# Shaping an antibody interface against RsfS

A tryptophan on a β-strand presented its broad ring to the antibody at this site on ribosomal silencing factor RsfS from Erysipelotrichaceae. The binder was an Fv, made of heavy and light variable domains. All structures and binding effects described here were computed rather than measured, and should be read as predictions.

Target sequence: MNQTLETILKSIDKAKGYNTIVYDFNKFNPFIDYVVITTASNLRQVNALADYIREDLLKEQLPLKHIEGNKESKWVLVDADSVVVHIFEENERSVYALEKLYAGCDRVNF

Starting design: VH: QVQLVQSGAEVKKPGASVKVSCKASGYTSILTIAHWVRQAPGQGLEWMGRIITFNGETKYAPRLQDRVTMTRDTSTSTVYMELSSLRSEDTAVYYCAREDLKVYDLFYWGQGTTVTVSS VL: DVVMTQSPLSLPVTLGQPASISCKSSQSLDDSVFGTKLNWFQQRPGQSPRRLIYEASNRDSGVPDRFSGSGSGTDFTLKISRVEAEDVGVYYCMQSVQDPYTFGQGTRLEIK

Backbone model:
Amino acid sequence: MNQTLETILKSIDKAKGYNTIVYDFNKFNPFIDYVVITTASNLRQVNALADYIREDLLKEQLPLKHIEGNKESKWVLVDADSVVVHIFEENERSVYALEKLYAGCDRVNF
Amino acid sequence: QVQLVQSGAEVKKPGASVKVSCKASGYTSILTIAHWVRQAPGQGLEWMGRIITFNGETKYAPRLQDRVTMTRDTSTSTVYMELSSLRSEDTAVYYCAREDLKVYDLFYWGQGTTVTVSS
Amino acid sequence: DVVMTQSPLSLPVTLGQPASISCKSSQSLDDSVFGTKLNWFQQRPGQSPRRLIYEASNRDSGVPDRFSGSGSGTDFTLKISRVEAEDVGVYYCMQSVQDPYTFGQGTRLEIK
């Protein structure tokens, strides 16, 4: 089990992210193992999800390269090196667009 | 390598609209944010707004919000900026710029589009 | 709006010598989640701007290591350790902590 992925999924659960999907990206990119998509109901929760992931990765001394966005962003990207996390404020069109982007990837049960 | 090519120079009268295009070529990622920045003659840079390319979500500078519209066409990798009710102070070079959210240390700029508003 | 103030506005430098540009913001650019949202841009004569530094201190790909950024809160500095002829141009800081993103007035670097 990828420790970074496991930590991120626990952080998402604590911050109440929902509609979480994990894609296995390993056979499409040598540097990215997993892509995670999760949803928040409002901007405060988008920020909370990003903050929980940041804190938990740091506590576990796991890689965190960058978090793209600011407090007003409805879409935040967390680059945890081998795992990339997309956090969206709920927008069914945005989530659907990302699912179409990754439709060729295997989903990971968790 | 990614290149951003903007549409050509425009001369407009006050009250008209202008639509500037910015096409990405040599390009692969849809995880980008496109920004529009303008520069009046002899002046500094002014951020106009941005569009998230895969879903079309926009944010505009409040001073321009009533007059600016940003759109995109994902099939052609092109973003657009339209500015309406033009005034002489809108005379500027208009730049598009794109940041790649997966490789966030890559930030590309177009060549600029001169828009001149004169009577 | 966040006001970004650069100094000096004009910076003549002898070739091979260091240069330093200050940028001050009217409010903190630090965010515990997103980092420090301060960027530096270079605009050479007749060219489009190019980003040099993001998040106060990180160099963009292809930016020479003679460029370095530092600072936090409201005070930021761009340094060029040894100025080269190709460094002539106008340098801008920009905050991306909140809308609208705003630029400093620019610092014109020239070889004297």

The prefixes H: and L: mark the binder's heavy and light chains, and unprefixed residues belong to the target. Numbering is sequential along each chain and follows no antibody scheme. Each round modified the baseline, meaning the best design up to that point.

## Round 1: L:V33W

L:Val33, in CDR-L1, rested against helical Ala50 and Asp51 and the strand residue Ile67. The L:V33W variant was predicted to bind far more weakly than the baseline and was set aside. It could not be placed reliably on the target, perhaps because an indole was too large for the space between helix and strand.

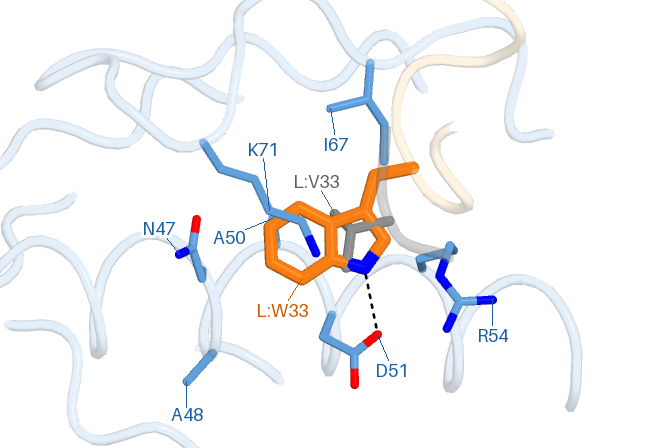
L:V33W near Ala50, Asp51 and Ile67, with the old side chain gray, the new one orange and target residues blue. The close-ups each come from a single predicted structure, whose polar contacts are dashed; only those that persist from model to model count as bonds in the text.

## Round 2: L:V33F

L:V33F put a smaller aromatic in place of the same valine beside Ala50, Asp51 and Ile67. Predicted affinity stood far below the baseline, so valine stayed. Again no dependable pose emerged, suggesting that this spot had little room for either ring.

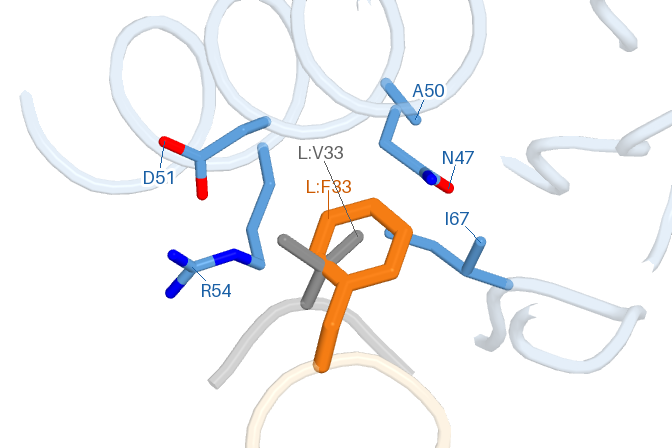
L:V33F beside Ala50, Asp51, Arg54 and Ile67.

## Round 3: L:S32T

Neighboring L:Ser32 made a backbone hydrogen bond to Arg54. Introducing L:S32T was expected to leave binding about as it was, and serine was retained. Threonine kept the bond, as might be expected of a main-chain interaction, while H:Tyr104 gained a contact with Lys65.

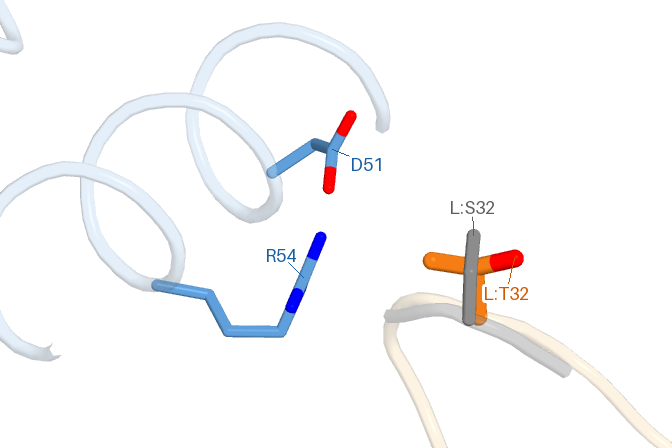
L:S32T with Asp51 and Arg54.

## Round 4: H:I52L/L:F34N/L:S96G

H:Ile52 in CDR-H2 touched Trp75, L:Phe34 in CDR-L1 lay against Ile67 through Lys71 and Val76, and L:Ser96 in CDR-L3 made a backbone hydrogen bond to Asn70. With all three mutated, modeled binding suffered greatly, and the set was dropped. No pose was trustworthy. Losing the broad phenyl surface was a plausible cause, but no mutation was tested alone.

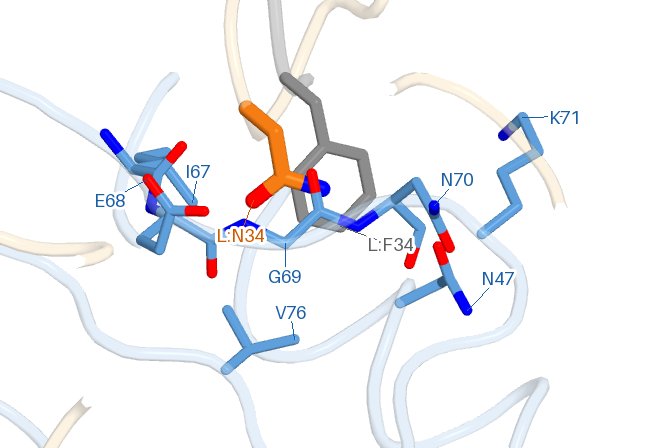
L:F34N, laid onto the earlier pose, beside Ile67 through Lys71 and Val76.

## Round 5: L:E55S

L:Glu55 in CDR-L2 leaned on His66 and hydrogen-bonded to it. L:E55S was computed to be a roughly neutral change and was not adopted. Serine only grazed His66, which suggested that the hydrogen bond contributed little net stability.

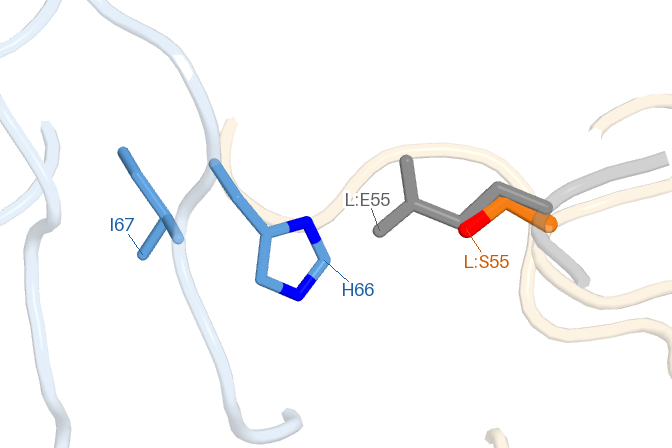
L:E55S next to His66 and Ile67.

## Round 6: H:E99L/H:D105Y

In CDR-H3, H:Glu99 sat close to the like-charged Glu68, while H:Asp105 had no consistent partner. The double variant was predicted to bind more strongly and became the baseline.

H:Leu99 now packed against Glu68, whereas H:Tyr105 made no steady contact. H:Ile33 reached Trp75, and CDR-L1 added contacts with Asn47 and the Ile67 backbone, although the losses included the salt bridge from H:Lys102 to Asp79. Relief of charge repulsion probably helped, but both mutations removed an acid, and their contributions could not be separated.

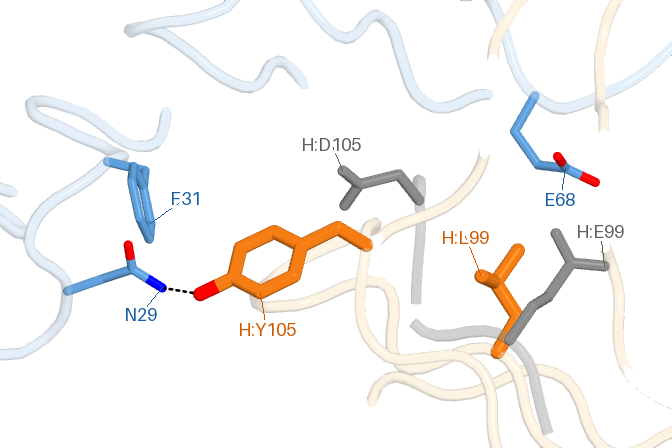
H:E99L/H:D105Y with Asn29, Phe31 and Glu68, the old binder laid onto the new pose.

## Round 7: H:I30P/L:E55D/L:D99S

In this baseline, H:Ile30 of CDR-H1 only brushed Leu101, L:Glu55 hydrogen-bonded to His66, and L:Asp99 of CDR-L3 lay near another acid, Glu72. Computed affinity after the three mutations stood above the baseline, and all were carried forward.

H:Pro30 settled against Leu101, and L:Asp55 kept the His66 bond. L:Ser99 formed backbone and side-chain hydrogen bonds to Glu72, and L:Tyr101 gained one to Asn70. Exchanging repulsion for hydrogen bonding may have helped, as may the proline's packing.

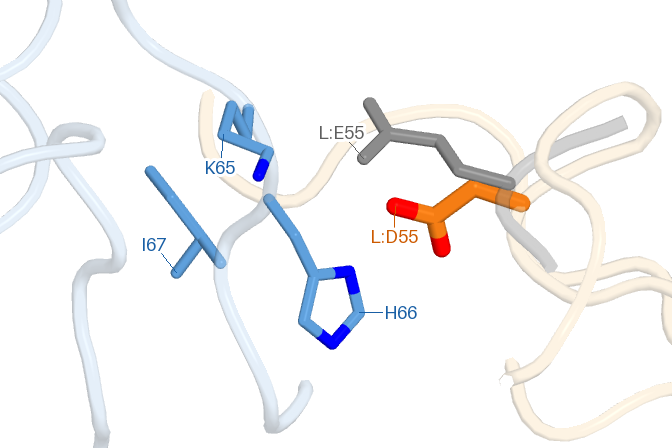
L:E55D with Lys65, His66 and Ile67.

## Round 8: H:P30G/H:Y105E

H:Pro30 contacted Leu101, and H:Tyr105 by now lay against His66 and Asp79, hydrogen-bonding to the latter. Introducing H:P30G/H:Y105E was predicted to lower binding sharply, so the baseline held.

Glycine scarcely reached Leu101, glutamate found no stable partner, and H:Leu31 left Trp75. A more flexible CDR-H1, an acid returned to the neighborhood of Asp79, or both could have been responsible.

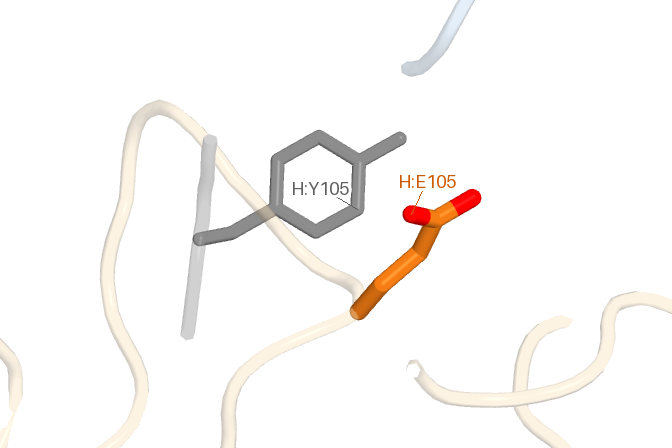
H:Y105E, the old binder laid onto the new pose, with no target residue near enough to draw.

## Round 9: H:N55L

H:Asn55 in CDR-H2 hydrogen-bonded to Glu92. With H:N55L, modeled binding was essentially unaffected, and asparagine stayed. The pose shifted as leucine met Trp75, Phe88, Ser94 and Leu98, while H:Leu31 lost Trp75 and Leu101, and H:Phe54 traded Phe88 for Leu98. The new packing apparently only offset what it displaced.

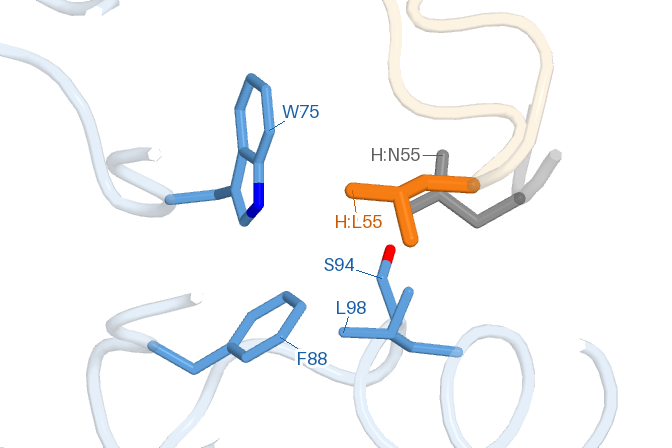
H:N55L among Trp75, Phe88, Ser94 and Leu98, the old binder laid onto the new pose.

## Round 10: L:F34V/L:K37I

L:Phe34 covered Asn47, Ile67, Val76 and the loop from Gly69 to Lys71, while L:Lys37, also in CDR-L1, hydrogen-bonded to the backbone of Ile67 and Gly69. The double variant was computed to be a much poorer binder and was discarded.

It gave no reliable pose to inspect. Valine offers less surface than phenylalanine, and an isoleucine side chain cannot donate hydrogen bonds, so either might have loosened the hold on this segment.

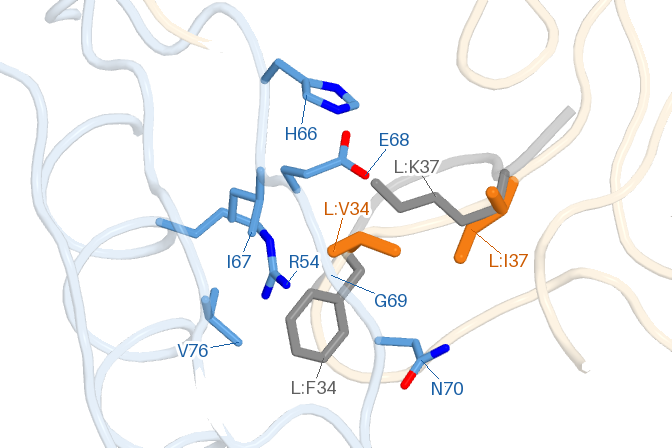
L:F34V/L:K37I with His66 through Asn70 and Val76.

## Round 11: H:K59N/L:D55L

H:Lys59 in CDR-H2 formed a salt bridge with Glu72, and L:Asp55 hydrogen-bonded to His66. The H:K59N/L:D55L variant was expected to bind more weakly than the baseline and was not kept.

Both interactions vanished, and H:Leu31 exchanged Trp75 and Leu101 for His86. Since round 5 had tolerated losing the His66 bond, the salt bridge seemed the likelier cost, though leucine could have carried its own penalty.

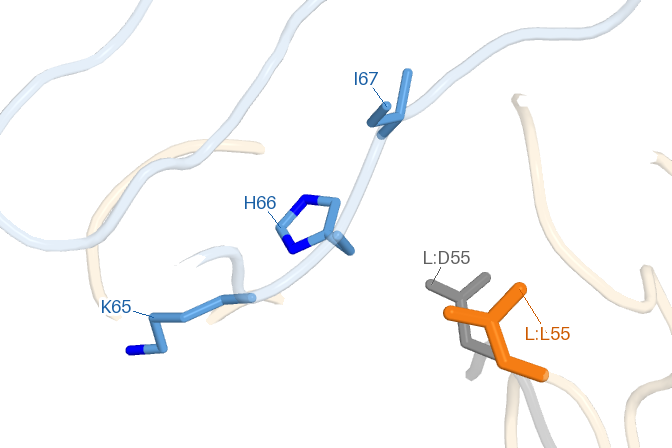
L:D55L beside Lys65, His66 and Ile67.

## Round 12: L:S32G/L:D55E/L:S99D

L:Ser32, L:Asp55 and L:Ser99 hydrogen-bonded to Arg54, His66 and Glu72, respectively. Predicted affinity after their mutation stood far below the baseline, which remained in place.

L:Glu55 still bonded to His66, but L:Gly32 lost Arg54. L:Asp99 again brought negative charge near Glu72, whose salt bridge with H:Lys59 disappeared. These contacts pointed toward L:S32G and L:S99D without distinguishing between them.

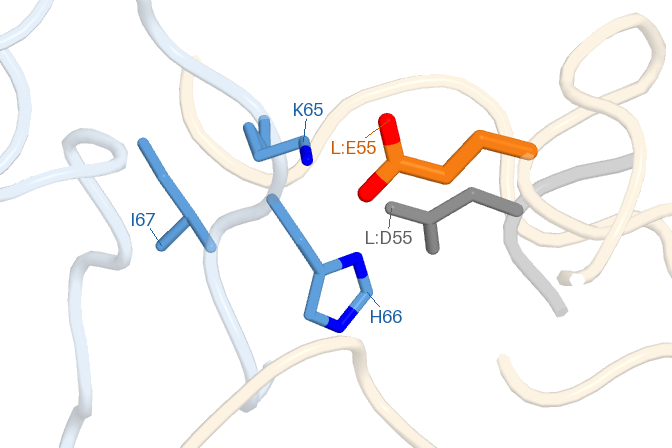
L:D55E near Lys65, His66 and Ile67.

## Round 13: H:F54V/H:L99V/L:Y101M

H:Phe54 in CDR-H2 touched Trp75, Phe88 and Glu92, H:Leu99 touched Glu68, and L:Tyr101 in CDR-L3 hydrogen-bonded to Asn70. Introducing the three mutations greatly lowered computed binding, and none was retained.

H:Val54 met Ser94 and Ala97 instead of the aromatic pair, and the other two new residues made no lasting contact. The smaller side chains presumably fell short of their former partners, and methionine lacked the tyrosine hydroxyl.

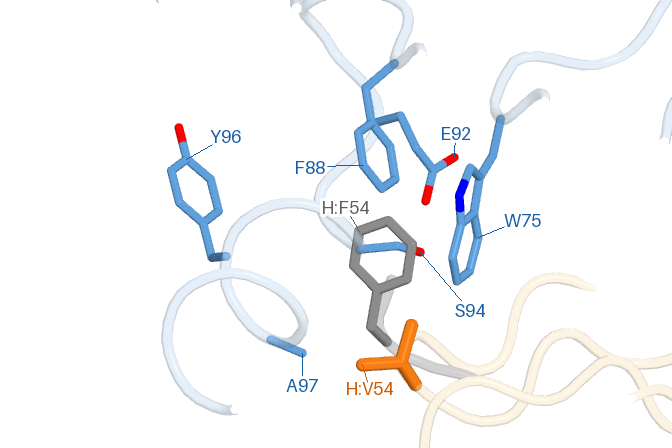
H:F54V with Trp75, Phe88, Ser94 and Ala97.

## Round 14: H:F54V/L:K37S/L:Y101L

This round again changed H:Phe54, beside Trp75 and Phe88, and L:Tyr101, bonded to Asn70, together with L:Lys37, which held the Ile67 and Gly69 backbone. Modeled binding suffered severely, leaving the baseline unchanged.

Valine reached only Ser94, and both light-chain positions lost their contacts. The parallel with round 13 suggested that one or both aromatics mattered, although neither was isolated.

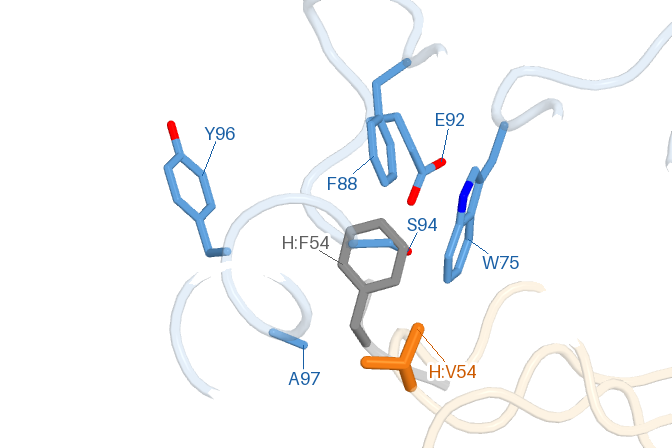
H:F54V near Trp75, Phe88, Glu92 and Ser94.

## Round 15: H:V103I

H:Val103 in CDR-H3 made only glancing contact with the loop residues Asn29 and Ile32. H:V103I gave a better predicted binder and was kept. Isoleucine packed against Phe25, and adjacent H:Tyr104 gained Ile32. The extra carbon probably let CDR-H3 engage this hydrophobic patch more fully.

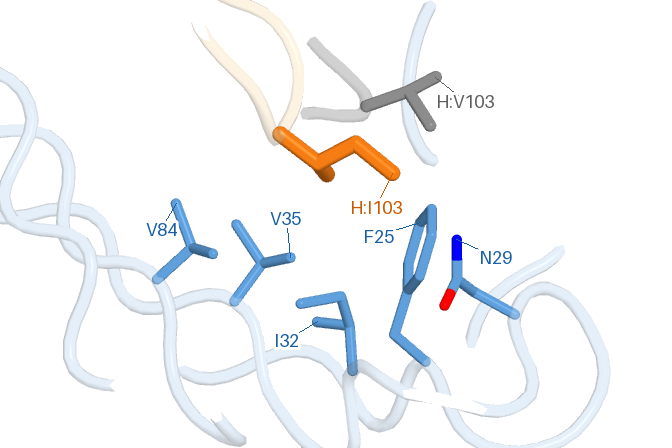
H:V103I among Phe25, Asn29, Ile32, Val35 and Val84.

## The resulting design and the target's preferences

The round 15 variant was the best overall, with predicted binding far better than that of the starting design. It carried H:I30P/H:E99L/H:V103I/H:D105Y/L:E55D/L:D99S.

Final design: VH: QVQLVQSGAEVKKPGASVKVSCKASGYTSPLTIAHWVRQAPGQGLEWMGRIITFNGETKYAPRLQDRVTMTRDTSTSTVYMELSSLRSEDTAVYYCARLDLKIYYLFYWGQGTTVTVSS VL: DVVMTQSPLSLPVTLGQPASISCKSSQSLDDSVFGTKLNWFQQRPGQSPRRLIYDASNRDSGVPDRFSGSGSGTDFTLKISRVEAEDVGVYYCMQSVQSPYTFGQGTRLEIK

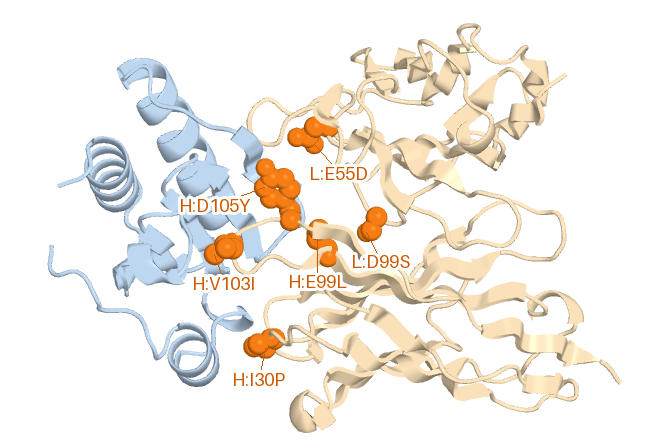
The final complex, with the target pale blue, the binder pale orange and side chains that differ from the start as orange spheres.

The predictions favored nonpolar cover for Trp75, supplied by H:Leu31, H:Ile33, H:Ile52 and H:Leu101. Single mutations gave the clearest preferences: isoleucine at H:103 to reach Phe25, and a compact valine at L:33 against the helix.

Grouped mutations less directly supported aromatics at L:34, H:54, H:105 and L:101, proline at H:30, and L:Lys37 as a donor to the target backbone. Near the target's acids, the favored designs used neutral or positive side chains, with H:Leu99 at Glu68 and both L:Ser99 and H:Lys59 at Glu72. Positions L:32, L:55 and H:55 each tolerated a single substitution without gain.

The models argued against bulky rings at L:33, against trimming the interface aromatics, and against placing carboxylates near Glu68, Glu72 or Asp79.